# A minibinder interface with ribose-5-phosphate isomerase B

The starting design was a 77-residue helical minibinder that laid its third helix against two helices of its target, ribose-5-phosphate isomerase B. All structures and binding outcomes described here were computed, not measured.

Target sequence: MRIHIGTDHAGFELKNRLVQNLQNKGHEVTDHGAHSYDALDDYPPFCTAVGEAVVAEPGALGIVIGGSGNGEQIAANKVAGVRAALVWNEDTARLAREHNDANVISVGARQHSEEELEQLIDVFLAEPFSGAERHQRRIDLMARYERTGGYEDAGGHEENTPAAGATTD

Starting binder sequence: MSELPKELEEYVEKNGPSPKAKVRYEQFKRLSEEQLLAQYNWIKELYERTGTVDIAAYFEAIYRAWKRKQRRKRRRR

Co-folded model of the target and the binder:
Amino acid sequence: MRIHIGTDHAGFELKNRLVQNLQNKGHEVTDHGAHSYDALDDYPPFCTAVGEAVVAEPGALGIVIGGSGNGEQIAANKVAGVRAALVWNEDTARLAREHNDANVISVGARQHSEEELEQLIDVFLAEPFSGAERHQRRIDLMARYERTGGYEDAGGHEENTPAAGATTD
Amino acid sequence: MSELPKELEEYVEKNGPSPKAKVRYEQFKRLSEEQLLAQYNWIKELYERTGTVDIAAYFEAIYRAWKRKQRRKRRRR
């Protein structure tokens, strides 16, 4: 599987071990940094680099690592077409993929042991999107909002219309 | 080394095509034989542990990527 991974200095050593473990499982891994330890670096550029690489390659998935993973999830989601999910157990890892076609996982290194993080990542990477129409429709609405700043009614559900105006897909 | 596990071949033949295998096949056809075997072992172990992995799509994609490499190897060598 094509995998993109990135973190700031706080996850630098953990990222390097994860890259090796993912390669040993037969994944094709691209490390977007940090490539050296720099105590002054900041996570957003690494997370957006992962996000940009993921959206550029059909079927690729991304991994971003932080203390709690919240900031990294937020940063990755600034890239159009990224669906970054914060994952903290097997259920959330599976549902990120199955229901949401999440293409980036965010994990908190301070929230789990390294073994637990590897398990969460494995579940996320292995779980396919269900392809269910209701989930795809909601993904398409988010993509439309990213592109246009709104929702256009193209035969969707009228109840998707907020009071300030709306579209649906 | 030149052989996939027999159980993989038997599984794919018994269970037939999976529509979801196409996307994974496009990713897997770039992998080496060693990486494909590593993917098989990883997915098998993960399925045994969780019971929730879509092994039909994975195993078909791995099998087809491996068969493609064997055909290309014979033509080049």

On the binder's third helix, Q35, A38 and Q39 followed target K25 to H27, W42 lay between that stretch and the target helix bearing D122 to A126, and L46 rested on target D122. The binder's second helix reached target G59, while the loop after its third helix met target R94 and A126.

## The third helix and its surroundings

The first candidate combined W42M, L46F and Y58V. Binder W42 had touched target K25, H27, D122, L125 and A126 and hydrogen-bonded to D122, while L46 and Y58 had met target D122 and A126, respectively. Bearing these replacements, the binder was predicted to bind less strongly than the starting design, which remained the baseline. No reliable pose emerged. Reshaping three packing side chains may have spoiled the fit, but their effects could not be separated.

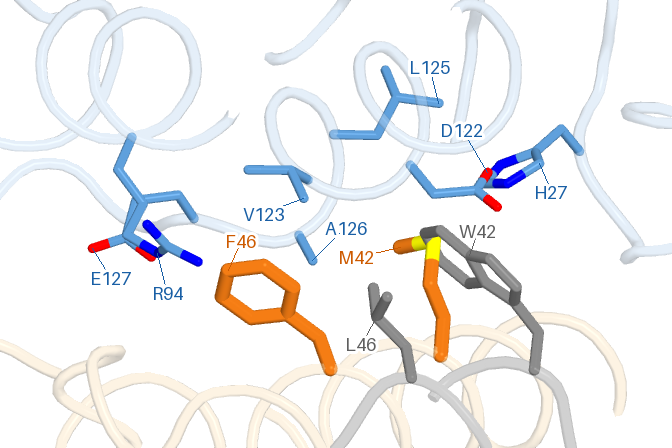
W42M and L46F are shown near target H27, D122, V123 and A126, with old side chains gray, new ones orange and target residues blue. Here and below, any dashes link polar atoms that lie close in one sampled model; the description keeps to bonds found in a majority of the models.

The next candidate carried L31K, W42R and T52E. Binder L31 had rested on target E28, W42 had bridged the two target helices, and T52 had hydrogen-bonded to target R94. With these replacements, the binder was expected to grip worse. Its placement was uncertain. Although each new charge had an opposite charge nearby on the target, any pairing probably failed to repay the lost packing.

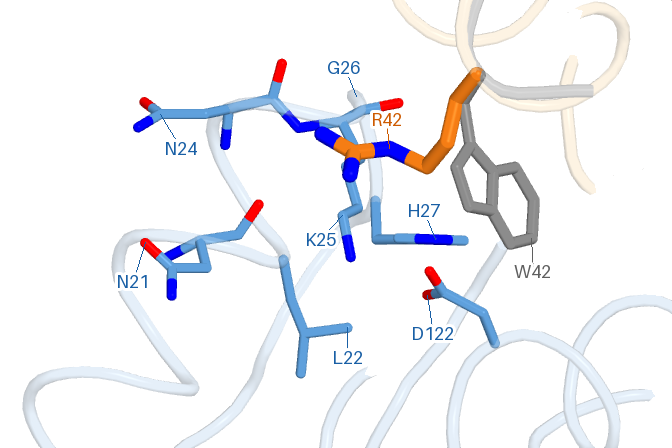
W42R is overlaid on the earlier pose beside target K25, H27 and D122.

R24Y, W42F and Y58F altered an arginine near the like-charged target R97, the tryptophan bonded to target D122, and a tyrosine on target A126. When they were introduced, predicted affinity fell. The model settled on no clear arrangement. Phenylalanine is smaller than tryptophan and lacks its hydrogen-bond donor, which may have outweighed any relief of repulsion.

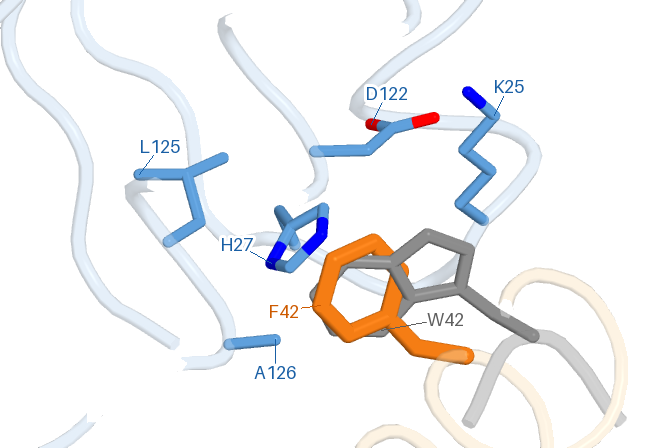
W42F is shown among target K25, H27, D122, L125 and A126.

Q39F and W42Y changed two neighbours that both contacted target K25 and H27; binder Q39 had hydrogen-bonded to target H27 and the backbone of K25 and G26. This form was modelled to grip less tightly. It had no dependable pose. A phenylalanine side chain cannot make glutamine's hydrogen bonds, although this pair alone could not assign the blame.

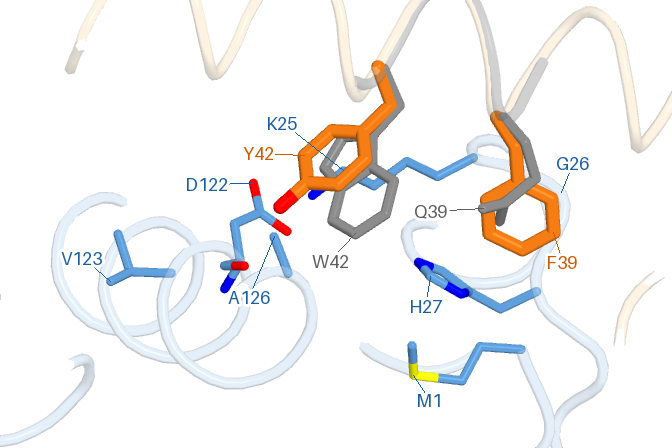
W42Y and Q39F are overlaid on the earlier pose near target K25, G26, H27 and D122.

## The loop into the fourth helix

S2L and T52N were evaluated together. Binder S2 had no lasting target contact, whereas T52 had packed against and bonded to target R94. The result was a tighter predicted binder than the baseline, and both replacements were kept. Binder L2 made no steady contact, N52 bonded to target E127, R49 gained a salt bridge with target E90, and L46 reached target V123. The loop change plausibly reseated this region, though it was not tested alone.

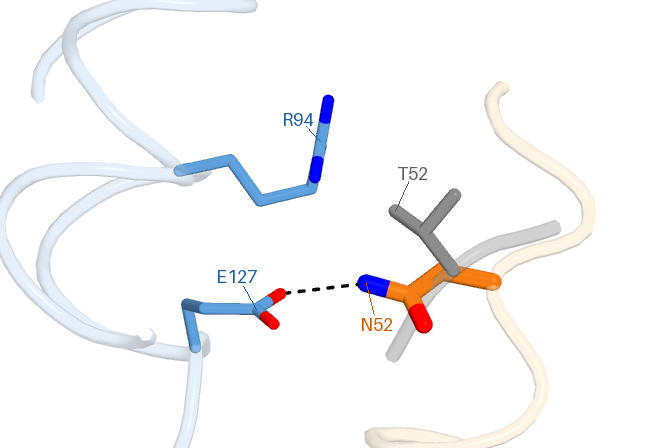
T52N is shown with target R94 and E127.

I55P replaced a fourth-helix isoleucine that lay against target A126 in the new baseline. The variant was expected to bind less tightly. Proline made no steady contact, and the links to target E90 and E127 from binder R49 and N52 disappeared, although V53 and Y58 gained packing. Proline's constrained backbone may have shifted the adjoining loop.

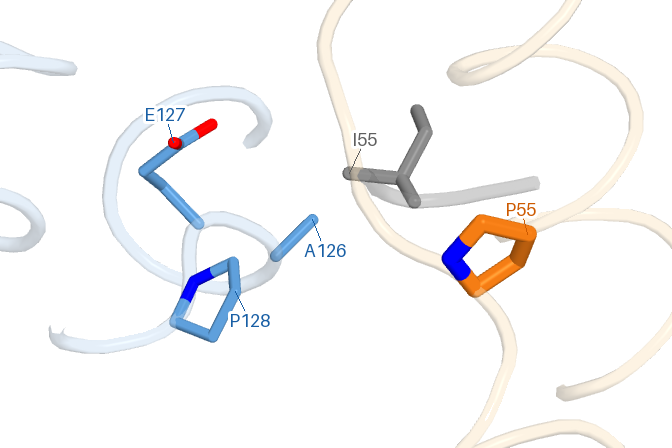
I55P is shown beside target A126, E127 and P128.

## The face against the target helices

W42T alone replaced the ring that now touched target M1, K25, H27, D122, L125 and A126. Bearing it, the binder was predicted to bind far less strongly. No trustworthy pose remained. Threonine was probably too short to span the two target helices, and its branched side chain also suits a helix poorly.

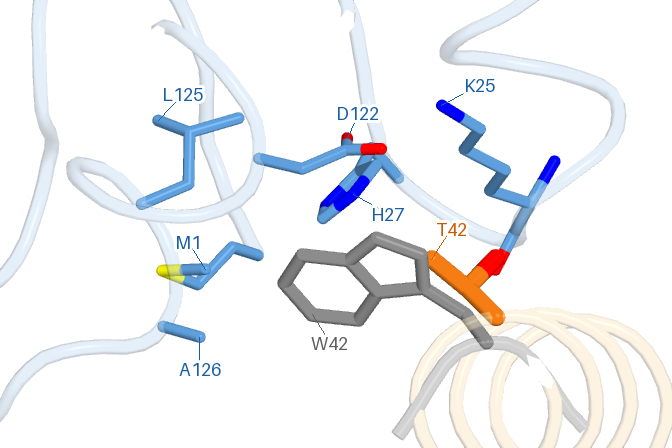
W42T is overlaid on the earlier pose among target M1, K25, H27, D122, L125 and A126.

Q35N, L46W and I55G changed residues that had touched target G26, D122 with V123, and A126, respectively. With them, the binder's computed grip was far worse. It could not be placed with confidence. Crowding by tryptophan, a helix loosened by glycine and asparagine's shorter reach were all possible causes.

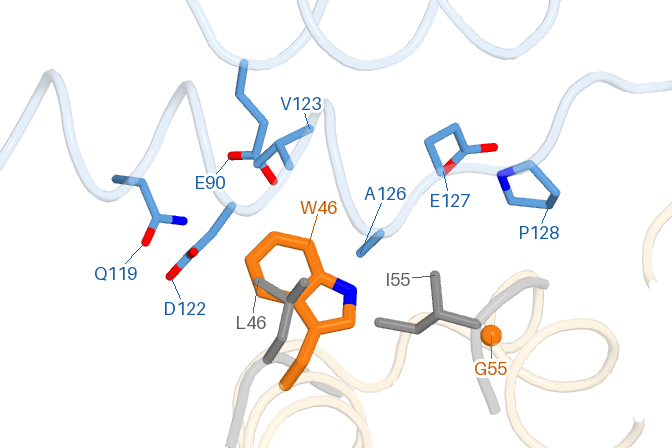
L46W and I55G are shown near target Q119, D122, V123 and A126.

## The loop beside target E90 and V123

N52S shortened the binder side chain that had hydrogen-bonded to target E127. When it was introduced, predicted affinity rose sharply, and this candidate became the baseline. Serine only grazed target E90, R94 and E127. Elsewhere, binder K20 reached target S130 and F28 reached target M1, while W42 lost its bond to target D122 and its contact with L125. A small residue may have let the binder settle differently, but the contacts did not explain so large a gain.

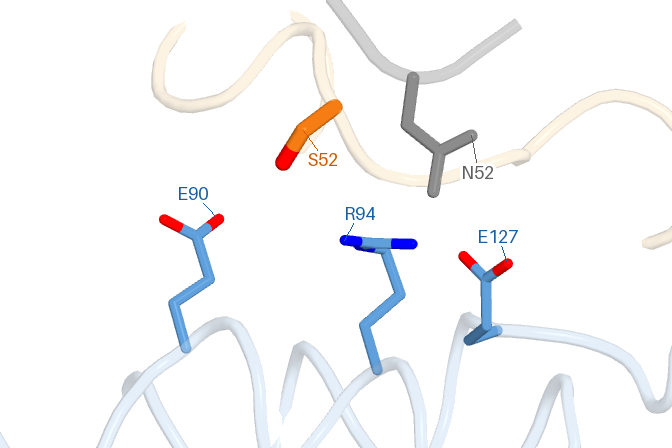
N52S is shown with target E90, R94 and E127.

S18N, F28L and T50V followed. Binder S18 had no regular partner, F28 had touched target M1, and T50 had hydrogen-bonded to target E90. This form was modelled to grip more tightly, and all three replacements were carried forward. Binder N18 stayed free, L28 retained target M1, and V50 packed against target E90, Q119 and V123. Binder R24 gained a bond to the backbone of target E127, and W42 recovered its bond to target D122. Exchanging threonine's hydroxyl for a methyl plausibly improved nonpolar packing, although its contribution was not isolated.

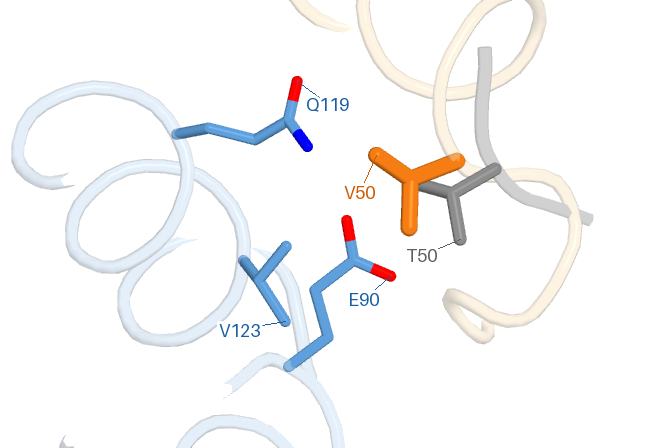
T50V is shown against target E90, Q119 and V123.

L46N and V53A were evaluated next. Binder L46 had covered target D122 and V123, and V53 had covered target V123 and A126. The result was a far looser predicted binder than the baseline. No pose was reliable enough to inspect. A polar residue and a smaller one probably stripped hydrophobic cover from around target V123.

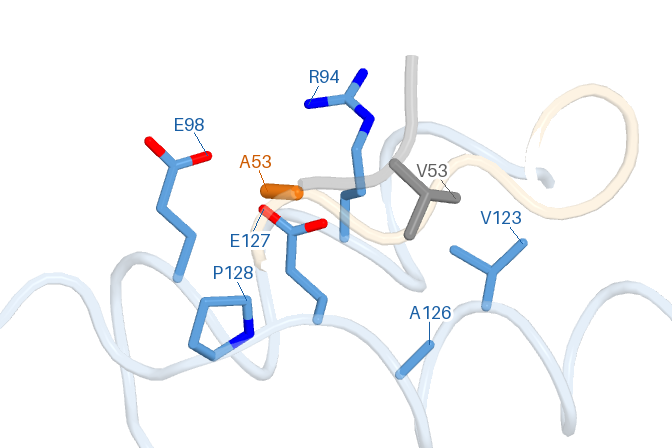
V53A is overlaid on the earlier pose near target R94, V123, A126 and E127.

## Around target M1 and H27

R30M and W42Y changed an arginine that now lacked steady contact and the tryptophan touching target K25, H27, D122 and L125. The variant was expected to bind about as well as the baseline, which was retained. Binder M30 stayed free, while Y42 kept packing against target K25, H27 and D122 without the hydrogen bond. A large aromatic ring therefore seemed sufficient here. This cast suspicion on Q39F in the earlier pairing with W42Y, although the baseline had since changed.

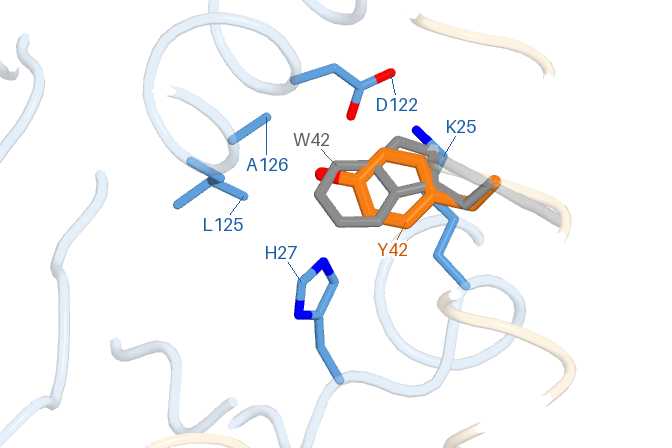
W42Y is shown among target K25, H27, D122, L125 and A126.

L28M and L31N replaced leucines resting on target M1 and E28, respectively. Bearing both, the binder was predicted to bind less strongly. Binder M28 had no stable contact, N31 only brushed the target, and Q39 exchanged hydrogen bonds to target H27 and the K25 backbone for one to the M1 backbone. The leucines may have helped hold this edge in register.

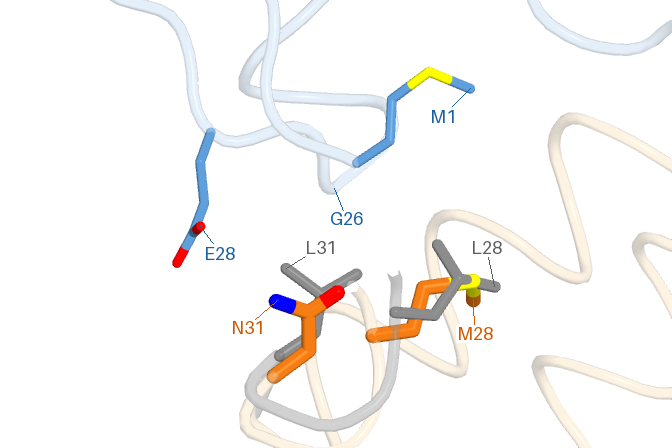
L31N and L28M are shown with target M1, G26 and E28.

## Along target Q119 to P128

L2S, V50S and D54S came together. Binder L2 had no steady partner, V50 had touched target E90, Q119 and V123, and D54 had rested on target P128 with a backbone hydrogen bond to the like-charged E127. With these serines, the binder was expected to grip worse. Binder S2 and S50 made no lasting contact, S54 bonded to target E127, and R24 left the backbone of target L125 to E127 for M1 and G59. Those losses probably outweighed any benefit of removing the charge.

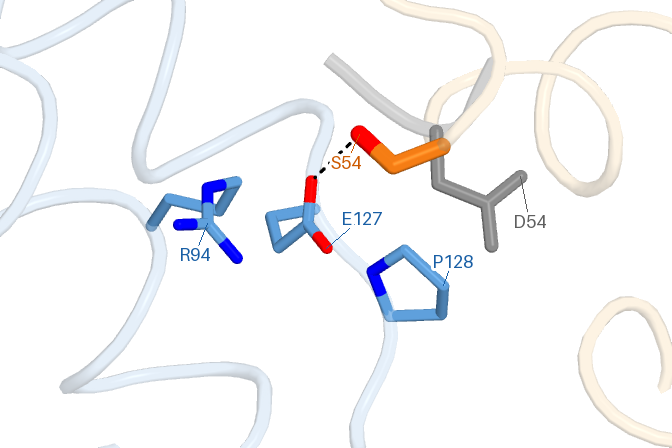
D54S is shown near target R94, E127 and P128.

L46I changed the branching of the binder side chain lying on target D122 and V123. When it was introduced, computed affinity fell. Isoleucine kept target D122 but lost V123, although binder W42 gained contact with target A126. Leucine's shape apparently mattered as well as its hydrophobicity.

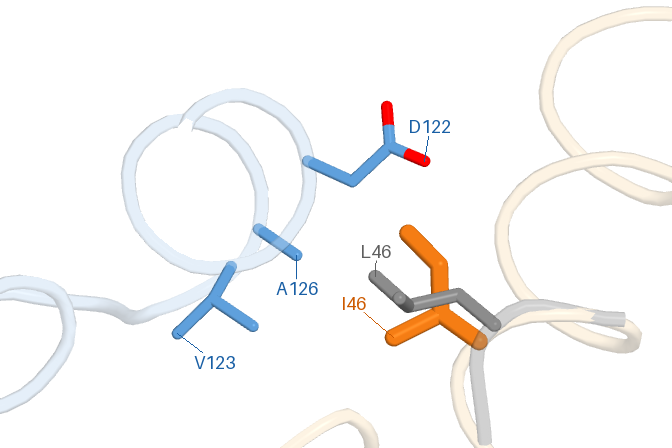
L46I is shown beside target D122, V123 and A126.

## The whole interface

The best design carried S2L, S18N, F28L, T50V and T52S, the last reached by way of asparagine. It was predicted to bind far better than the starting design, with a confidently modelled interface.

Final binder sequence: MLELPKELEEYVEKNGPNPKAKVRYEQLKRLSEEQLLAQYNWIKELYERVGSVDIAAYFEAIYRAWKRKQRRKRRRR

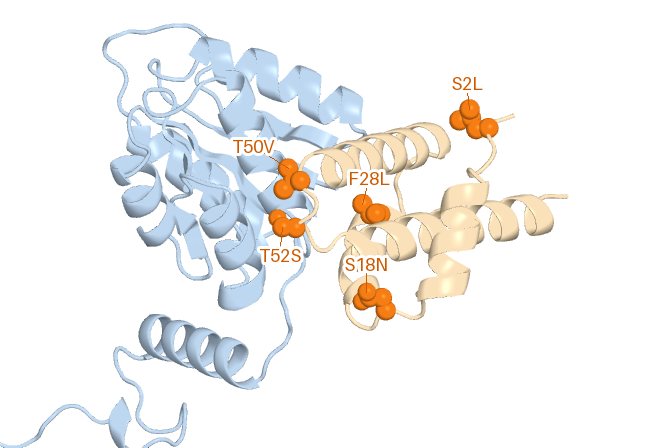
The final complex is shown with the target pale blue, the binder pale orange and the side chains that differ from the start as orange spheres.

The predictions favored a large aromatic residue at binder position 42, tryptophan or possibly tyrosine, spanning target K25, H27 and D122. They also favored leucine at 46 and, on evidence from combined replacements, valines at 50 and 53 around target V123 and leucines at 28 and 31 on target M1 and E28. In the best model, binder Q39 and R24 supplied hydrogen bonds to the target backbone, and position 52 did best as a small serine that scarcely touched the target.

The clearest things to avoid were threonine at binder position 42, isoleucine at 46 and proline at 55. Combinations that made the packing positions polar or charged, or put aromatic rings at 39 or 46, were also predicted to weaken binding.